User: The target is a DRBM domain-containing protein from an unclassified Peniophora, possibly just one domain of it. Where does this antibody Fv sit on it?

Target: MSEQVPKFSDSIDYIVRLHNYLSRIKQVDKFEWVCSVSGAANNHIHTAQAKLNGEVIAIGTGSARNVAKRLAAYDALSKLEPGQLV

Starting Fv: VH: QVQLQESGPGLVKPSETLSVTCTVSGGVIGSNFFSWGWIRQPPGKGLEWIGSIYPSGKTYYNPSLKSRVTISVDTSKNQFSLKLSSVTAADTAVYYCARGLRVRSYDSPDGFSVIFDHWGQGTLVTVSS VL: DIQMTQSPSTLSASVGDSVTITCRASQSIGSDLAWYQQKPGKAPKLLIYKAIILQSGVPSRFSGSGSGTEFTLTISSLQPDDFATYYCQQSYSTSNTFGQGTKLEIK

Predicted starting complex, target first:
């Protein structure tokens, strides 16, 4: 049985949505991105880790840094406010 | 930094109930980011997932053990516990508790992938007459 | 239930070698696979998750690859500290299945 969350949408700016949520709960200063790159020189894989209070709470991977961050932001939001992710 | 510590009886008689408790420090049970799991390892053998409890309170158990397993949480003590009933010598193992980071997965039918990123040191429980 | 089969069961190698350990899933699990290292008397330690992502603090000589049903853990330039037992784990379903383990021994 899976938890009920909206599917990922290319039309939503999840990075901005995450920032706005963290600002509303006054946690922006405890949040950071940790990004890395791996894979072959002609096929890089970007990883973005969302960290809150020093703990990894969400991850995303993709062909570019912002793709990975958007997926990580979606992951974070799906756990922080699952009923409002639209 | 989160730390997990198992405590258990050491020795349990056959047919009785095995009970192990995991105390969590440096973090709080109940966060929607994590689940909490029990994994065991018979001496000289591989790892066997027993079950996990999720933030919703929902539990999932290894089908081979499901009829004998209960996992519960005591939030006031920041602990979660395993009970395994009707034990035999086959239940002799090191019992580990672990924190599972929940990560969104598009592939998973459950919508989440769970990775055990922190483990306790383990406690041996021997089932013997 | 998703079965995870590791190969080989035991692998002998020398310091400085590169080795590959394989994990096969009985059905597609996407990229929902983790690798753990375990030394005698110690708890498992997470090395890699989502098939390819190194856990913080894990040396870059460890790498993961694969998707679907076939996955590999590669350890380049083996160090003495790397001789241990390695487990894969599918993180695809709520019934988290582990492989049977691969013991990496010094030759």
């Amino acid at each position: 049985m899976s938890e009920q969350v909206p599917k990922f949408s290319d039309s939503i700016d999840y990075i901005v949505r995450l920032h706005n949520y963290l600002s509303r709960i006054k946690q922006v200063d405890k949040f950071e991105w940790v990004c890395s790159v791996s894979g072959a020189a002609n096929n890089h894989i970007h990883t973005a880790q969302a960290k809150l209070n020093g703990e990894v709470i969400a991850i995303g991977t993709g062909s570019a840094r912002n793709v990975a961050k958007r997926l990580a932001a979606y992951d974070a939001l799906s756990k922080l406010e699952p009923g409002q992710l639209v | 930094q989160v730390q997990l510590q198992e405590s258990g009886p050491g020795l349990v008689k056959p047919s009785e109930t095995l009970s192990v408790t995991c105390t969590v420090s440096g973090g709080v049970i109940g966060s929607n980011f994590f689940s909490w799991g029990w994994i065991r390892q018979p001496p000289g053998k591989g790892l066997e997932w027993i079950g996990s409890i999720y933030p919703s309170g929902k539990t999932y158990y290894n089908p081979s053990l499901k009829s004998r397993v209960t996992i519960s949480v005591d939030t006031s003590k920041n602990q979660f516990s395993l009970k395994l009933s009707s034990v035999t010598a086959a239940d002799t193992a090191v019992y580990y508790c672990a924190r599972g980071l929940r990560v969104r997965s598009y592939d998973s039918p459950d919508g989440f992938s769970v990775i055990f990123d922190h483990w306790g040191q383990g406690t041996l429980v021997t089932v013997s007459s | 239930d998703i079965q995870m089969t590791q190969s080989p069961s035991t692998l002998s190698a020398s310091v400085g070698d590169s080795v590959t350990i394989t994990c096969r899933a009985s059905q597609s699990i996407g990229s929902d696979l983790a690798w753990y290292q375990q030394k005698p008397g110690k708890a498992p330690k997470l090395l890699i998750y989502k098939a390819i992502i190194l856990q913080s603090g894990v040396p870059s000589r460890f790498s993961g690859s694969g998707s679907g049903t076939e996955f590999t853990l590669t350890i380049s330039s083996l160090q003495p500290d790397d001789f241990a037992t390695y487990y894969c784990q599918q993180s695809y379903s709520t019934s988290n299945t582990f492989g049977q383990g691969t013991k990496l021994e010094i030759k």

Advisor: It covers a stretch of target strands, including Val56, Ile57 and Ile59, and the neighbouring helix bearing Asp75 and Lys79. Numbering is sequential along each chain, not an antibody scheme. All structures and binding changes here are computed predictions, not observations.

User: Heavy-chain Phe33 rests against target Ile57, Lys79 and Leu80, and light-chain Ile52 against target Ile45. With heavy-chain F33P and light-chain I52T, is binding stronger or weaker?

Advisor: Far weaker in the prediction, so the parent sequence, the best design so far, stays. No reliable pose emerges. Proline may cost hydrophobic contact and distort the loop, but the two substitutions cannot be separated.

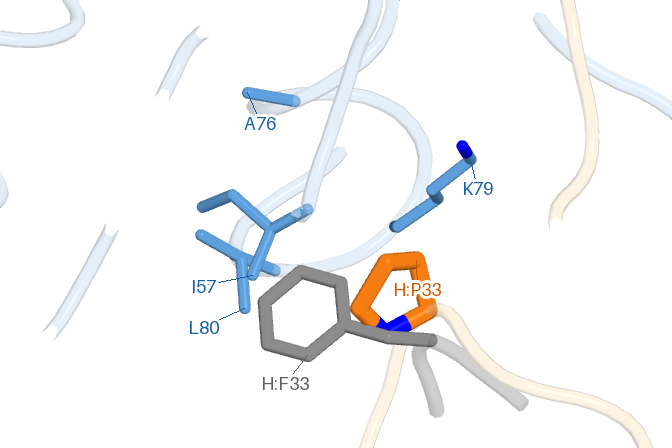
Heavy-chain F33P, with the old side chain gray, the new one orange, and target Ile57, Lys79 and Leu80 blue. Dashes in these pictures mark polar contacts in a single prediction; the description keeps to bonds found in a majority of the models.

User: Heavy-chain Asn32 hydrogen-bonds to the backbone of target Lys79. Does N32S make the association less stable?

Advisor: No, predicted stability is about the same, and the substitution is not kept. Serine makes the same bond, suggesting that either small polar side chain serves.

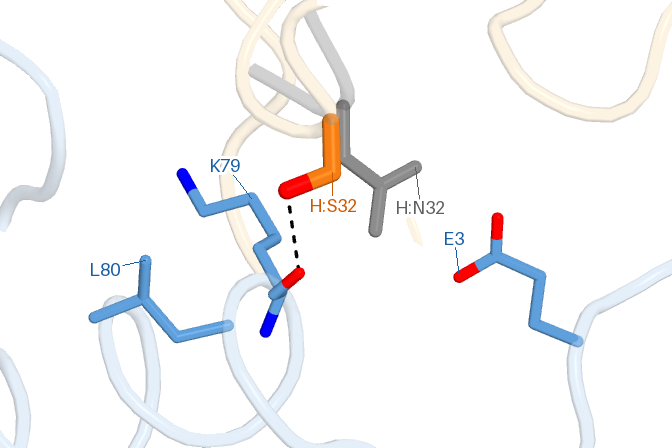
Heavy-chain N32S beside target Glu3, Lys79 and Leu80.

User: Heavy-chain Val103 contacts target Ile59. Would binding suffer with V103D?

Advisor: Yes, it is predicted to suffer, so valine stays. The aspartate lies near target Asp75, probably trading a hydrophobic contact for repulsion between negative charges.

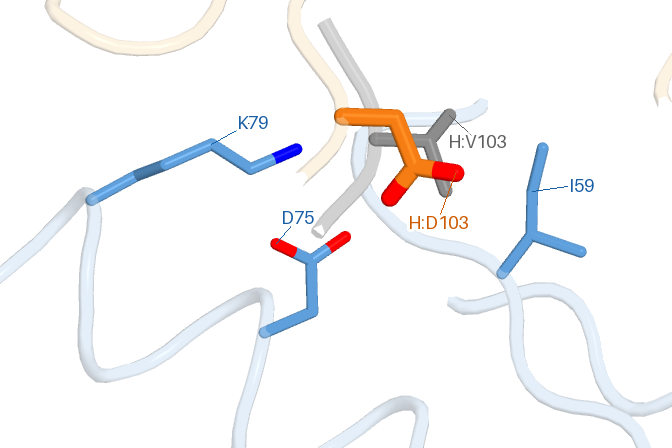
Heavy-chain V103D beside target Ile59, Asp75 and Lys79.

User: Heavy-chain Tyr60 has no consistent target contact. Does the Y60N design bind less well than the parent sequence?

Advisor: No, it is predicted to bind better and becomes the parent sequence. The asparagine has no lasting contact either. Elsewhere in the heavy chain, Arg104 gains a hydrogen bond to target Tyr74, Phe112 meets target Val5, and Tyr106 leaves target Leu71. Any benefit seems indirect.

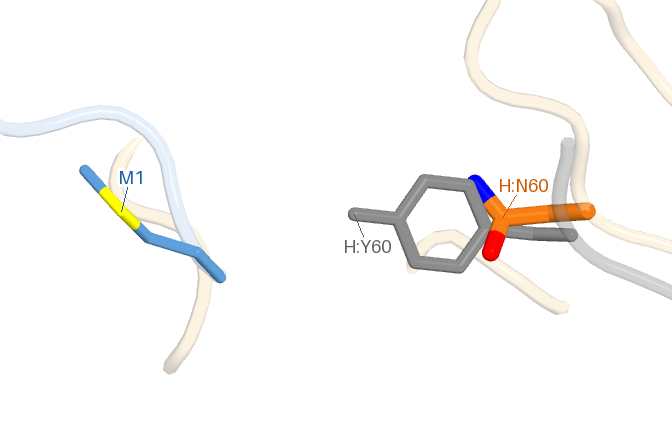
Heavy-chain Y60N shown with target Met1.

User: Heavy-chain Phe112 lies against target Glu3, Val5 and Lys79. Does F112Y loosen the antibody's hold?

Advisor: No, the modelled hold is essentially unaffected, and phenylalanine stays. Tyrosine drops the contact with target Glu3 and hydrogen-bonds to target Ser78. Those bonds may only repay the cost of taking its hydroxyl out of water.

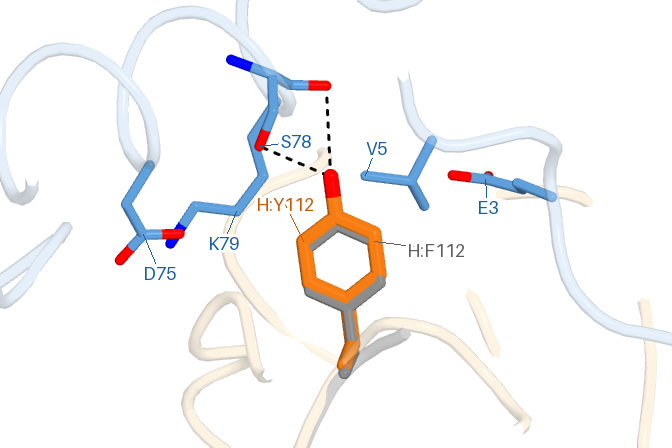
Heavy-chain F112Y beside target Glu3, Val5, Ser78 and Lys79.

User: Heavy-chain Leu101 sits on target Val56, Ile57 and Ile59. Which binds more strongly, L101K or the parent sequence?

Advisor: The parent sequence, by prediction, so it stays. Lysine only grazes target Val56. A charged tip probably suits this hydrophobic patch poorly, despite contacts gained elsewhere.

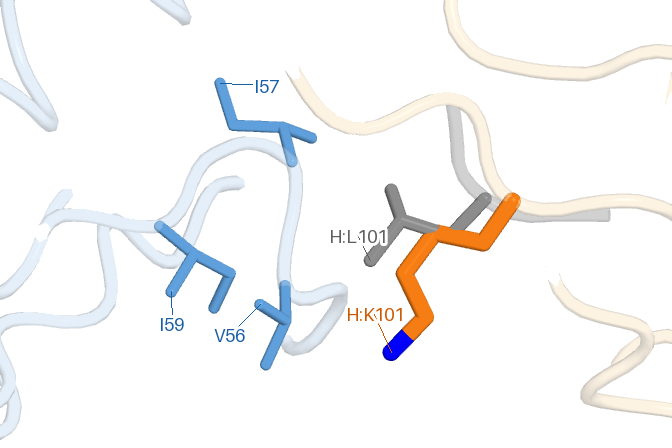
Heavy-chain L101K beside target Val56, Ile57 and Ile59.

User: Heavy-chain Asn32 bonds to the backbone of target Lys79, while heavy-chain Tyr54 has no regular partner. Is binding stronger or weaker with N32K/Y54K?

Advisor: Stronger, as computed, and both join the parent sequence. Heavy-chain Lys32 merely brushes target Lys79, and heavy-chain Lys54 makes no stable contact. The contacts don't explain the gain, and neither substitution can be credited alone.

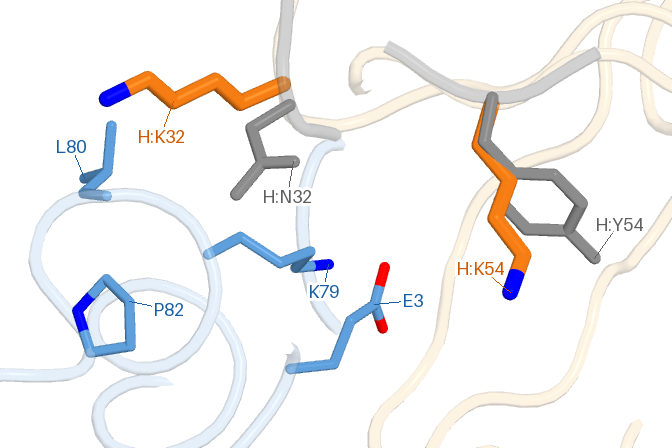
Heavy-chain N32K/Y54K shown with target Glu3, Lys79, Leu80 and Pro82.

User: Given that faint contact between heavy-chain Lys32 and target Lys79, does K32Y destabilize the association?

Advisor: Yes, the predicted association is much less stable, so lysine stays. Tyrosine touches the same residue just as faintly. Lost charge or added bulk could matter, but the contacts show no cause.

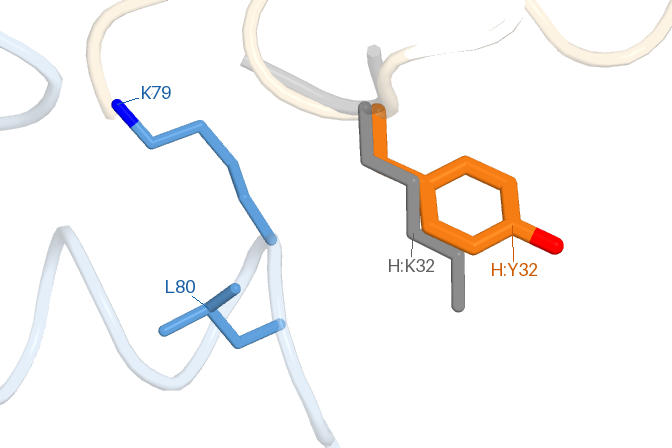
Heavy-chain K32Y beside target Lys79 and Leu80.

User: Heavy-chain K32D/F33Q replaces both that lysine and the ring lying on target Ile57, Lys79 and Leu80. Would binding suffer?

Advisor: Yes, severely in the prediction, and the design is dropped. The antibody cannot be placed with confidence. Charge reversal, loss of the hydrophobic ring, or both could be responsible.

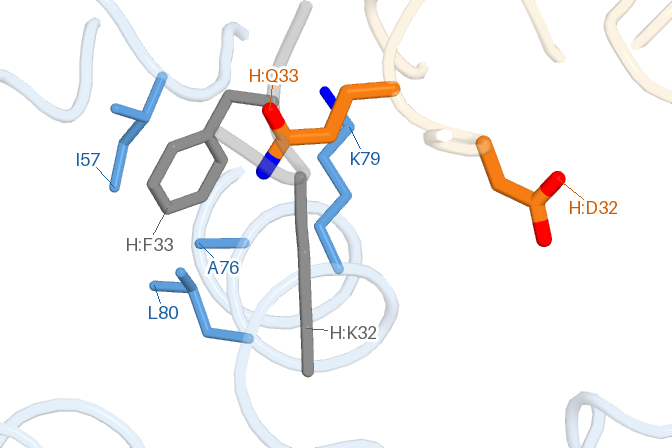
Heavy-chain K32D/F33Q shown with target Ile57, Lys79 and Leu80.

User: Heavy-chain F33L changes only the ring touching those three target residues. Does this design bind less well than the parent sequence?

Advisor: Yes, it is expected to bind less well, so phenylalanine stays. Leucine reaches the same residues but may fill the space less fully. Heavy-chain Asp117 also comes near the like charge of target Glu55, and heavy-chain Arg104 loses a hydrogen bond to the backbone of target Val5.

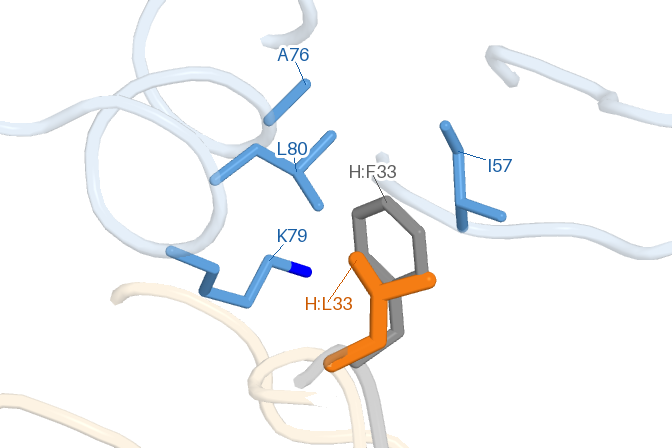
Heavy-chain F33L beside target Ile57, Lys79 and Leu80.

User: Light-chain Tyr49, in the framework, hydrogen-bonds to target Gln49 and leans on target Ile59. Does Y49F reduce the hold?

Advisor: No, the computed hold is about equal, and the parent sequence stands. Phenylalanine keeps the packing without the hydrogen bond, suggesting that the hydroxyl adds little.

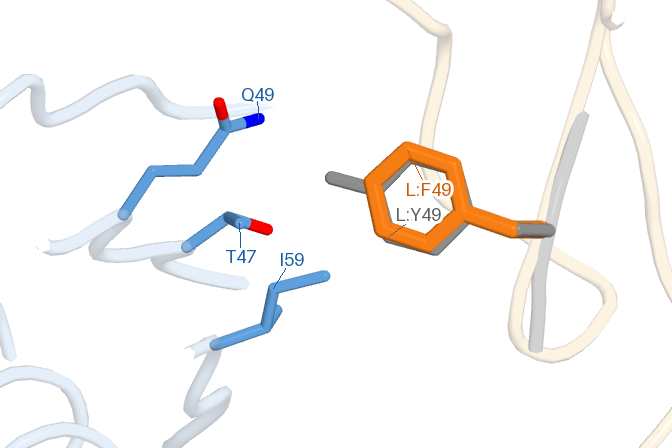
Light-chain Y49F beside target Thr47, Gln49 and Ile59.

User: Light-chain Ile53 contacts target Thr47 and Thr61. How does I53Y rank against the parent sequence?

Advisor: The parent sequence is predicted to bind more strongly and is retained. Tyrosine contacts target Ile45 and hydrogen-bonds to target Thr61, but light-chain Ile52 loses target Ile45 and light-chain Tyr49 loses its bond to target Gln49. The larger ring may displace its neighbours.

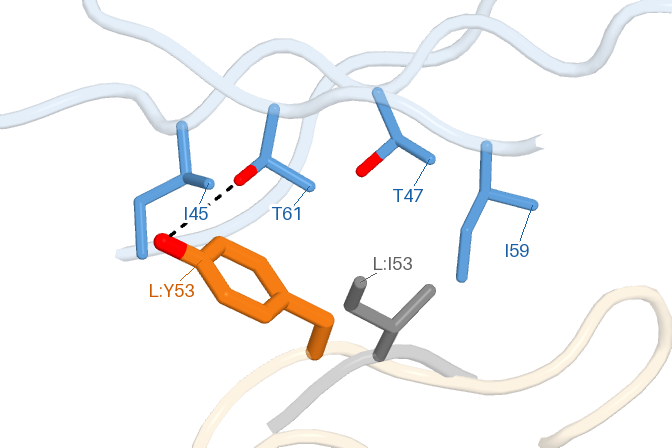
Light-chain I53Y beside target Ile45, Thr47 and Thr61.

User: Heavy-chain Phe34 skims target Val56, and heavy-chain Leu101 covers target Val56 and Ile57. Stronger or weaker with F34S/L101F?

Advisor: Much weaker, as modelled, so neither is kept. Serine has no persistent contact, while the new phenylalanine spans target Val56 through Ile59. Heavy-chain Tyr106 loses target Phe8. Crowding from the added ring or lost support from the removed one could be the cause.

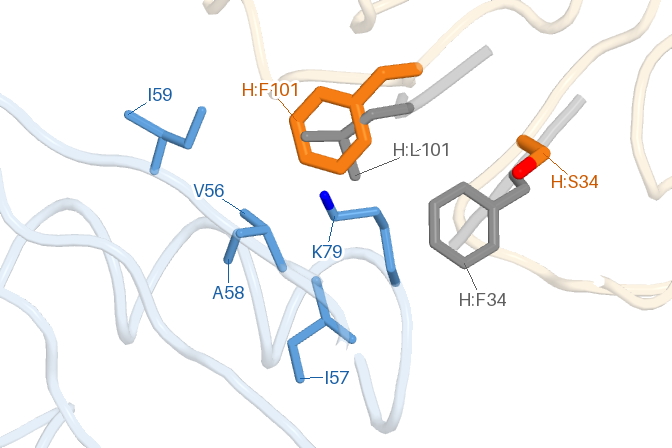
Heavy-chain F34S/L101F beside target Val56, Ile57, Ala58 and Ile59.

User: Heavy-chain Val103 meets target Ile59, and heavy-chain Phe112 meets target Glu3, Val5, Ser78 and Lys79. Does V103Q/F112Y make the association less stable?

Advisor: Yes, far less stable by prediction, and the design is set aside. Glutamine hardly reaches target Ile59 and Asp75, tyrosine again bonds to target Ser78, and heavy-chain Leu101 loses target Val56. F112Y alone is about neutral in an earlier parent sequence, so the polar glutamine is the likelier cause.

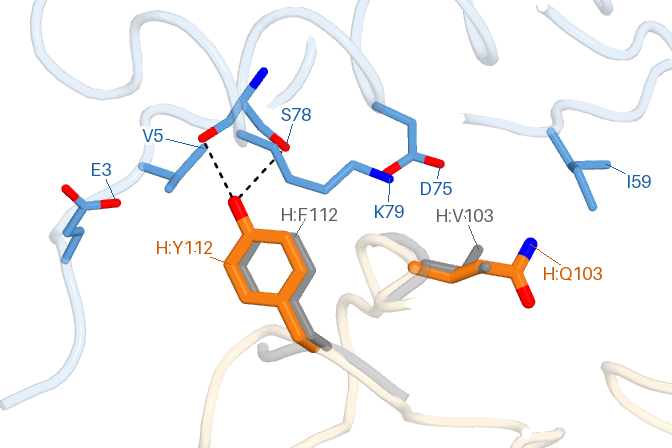
Heavy-chain V103Q/F112Y beside target Ile59, Asp75, Ser78 and Lys79.

User: Heavy-chain Arg102 forms a salt bridge with target Glu3, and its backbone bonds to target Lys79. Would binding suffer with R102S/F112W, which also replaces that same phenylalanine?

Advisor: Yes, predicted binding suffers, so both are discarded. The pose shifts: serine hydrogen-bonds to target Asp75 and Lys79, and tryptophan scarcely reaches target Glu3. Heavy-chain Arg104 gains a backbone bond with target Ile59 but loses its bonds to target Val5 and Tyr74. The lost salt bridge and packing may both contribute.

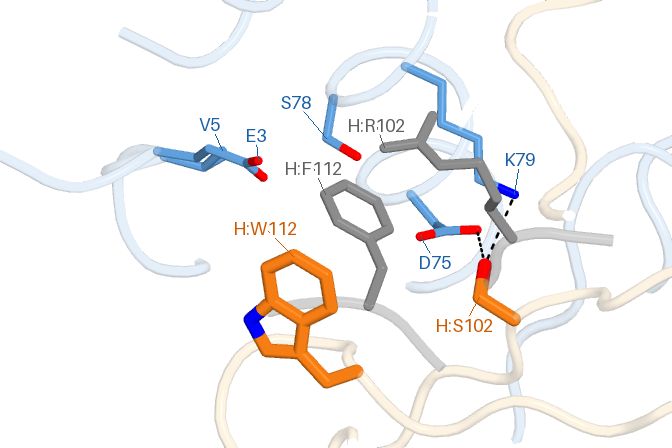
Heavy-chain R102S/F112W beside target Glu3, Val5, Asp75 and Lys79.

User: Heavy-chain Ser56 has no settled contact, and heavy-chain Leu101 lies on target Val56 and Ile57. Does S56V/L101W bind less well than the parent sequence?

Advisor: Yes, far less well in the prediction, and it is not carried forward. Valine finds no partner, while tryptophan spreads over target Val56 through Ile59, and heavy-chain Lys54 gains a salt bridge with target Glu3. Added contacts don't explain a loss. The ring may be too bulky, though its effect is not isolated.

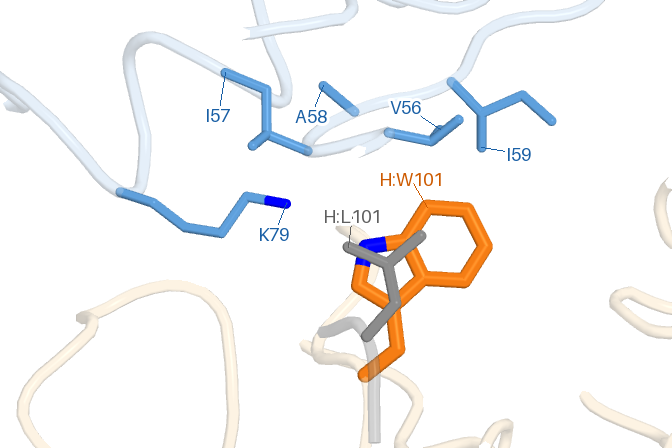
Heavy-chain L101W beside target Val56, Ile57, Ala58 and Ile59.

User: Does heavy-chain F33T, replacing the ring against target Ile57, Lys79 and Leu80, reduce the hold?

Advisor: Yes, the modelled hold is greatly reduced, so phenylalanine remains. Threonine touches the same residues, and heavy-chain Arg104 loses its bond to target Val5. Smaller and more polar than leucine, threonine probably buries even less of this patch.

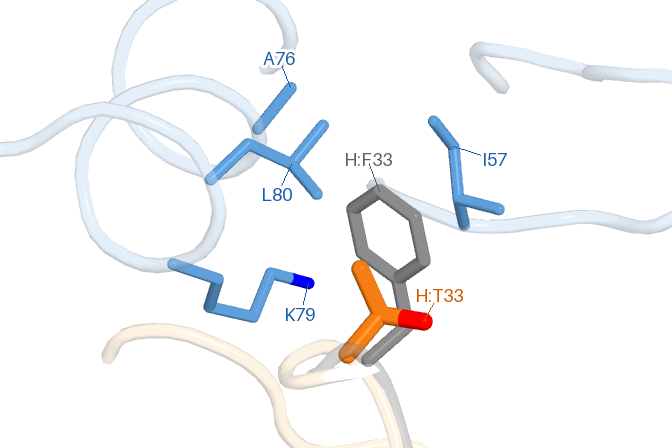
Heavy-chain F33T beside target Ile57, Lys79 and Leu80.

User: Heavy-chain Tyr106 nestles against target Phe8 and Tyr74. Which binds more strongly, Y106E or the parent sequence?

Advisor: Y106E appears stronger in the prediction and is kept. The pose shifts, and glutamate pairs backbone to backbone with target Thr61, contacts target Gly62 and Val67, and hydrogen-bonds to the side chain and backbone of target Ser63. Heavy-chain Phe33 gains target Leu52, while heavy-chain Arg104 leaves target Val5. The gain plausibly comes from the loop settling along the target's strand.

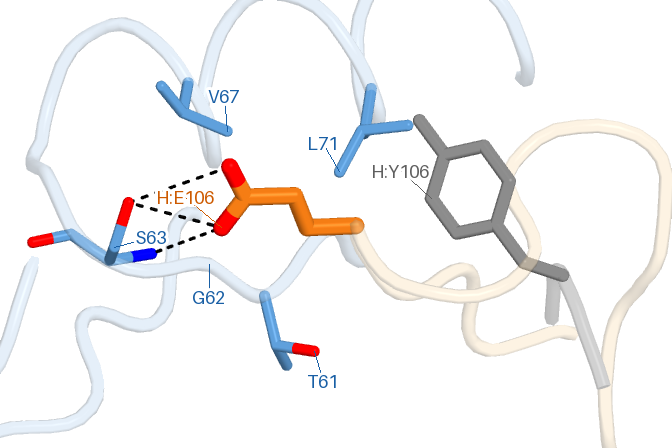
Heavy-chain Y106E, with the old binder laid onto the new pose, beside target Thr61, Gly62, Ser63 and Val67.

User: Which design is best overall?

Advisor: Heavy-chain N32K/Y54K/Y60N/Y106E with the light chain unchanged. It is predicted to bind far better than the start, and its modelled interface is confident.

Final Fv: VH: QVQLQESGPGLVKPSETLSVTCTVSGGVIGSKFFSWGWIRQPPGKGLEWIGSIKPSGKTNYNPSLKSRVTISVDTSKNQFSLKLSSVTAADTAVYYCARGLRVRSEDSPDGFSVIFDHWGQGTLVTVSS VL: DIQMTQSPSTLSASVGDSVTITCRASQSIGSDLAWYQQKPGKAPKLLIYKAIILQSGVPSRFSGSGSGTEFTLTISSLQPDDFATYYCQQSYSTSNTFGQGTKLEIK

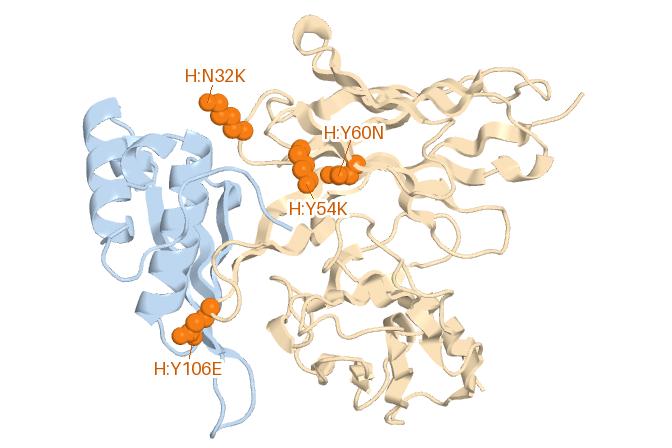
The final complex, with the target pale blue, the binder pale orange, and side chains that differ from the start as orange spheres.

User: What does this target want from a binder?

Advisor: The predictions favor well-fitted hydrophobic side chains at the centre: heavy-chain Phe33 against target Leu52, Ile57, Lys79 and Leu80, and medium-sized aliphatic heavy-chain Leu101 and Val103 over target Val56, Ile57 and Ile59. Light-chain Tyr49, Ile52 and Ile53 extend that packing across the strands.

Around it, they favor matched charges and backbone pairing. Heavy-chain Arg99 pairs with target Glu55, heavy-chain Arg102 with target Glu3 and Asp75, and heavy-chain Arg104 with target Asp75. The backbones of heavy-chain Arg104 and Glu106 bond along the target strand, with the glutamate reaching target Ser63. Heavy-chain Asn60 and the Lys32 and Lys54 pair are favored for less clear reasons.

In the heavy chain, the predictions disfavor smaller residues at 33, tyrosine at 32, lysine at 101 and aspartate at 103, and less certainly large rings at 101 and glutamine at 103. They also disfavor tyrosine at light-chain 53. Extra contacts or hydrogen bonds alone do not ensure better predicted binding.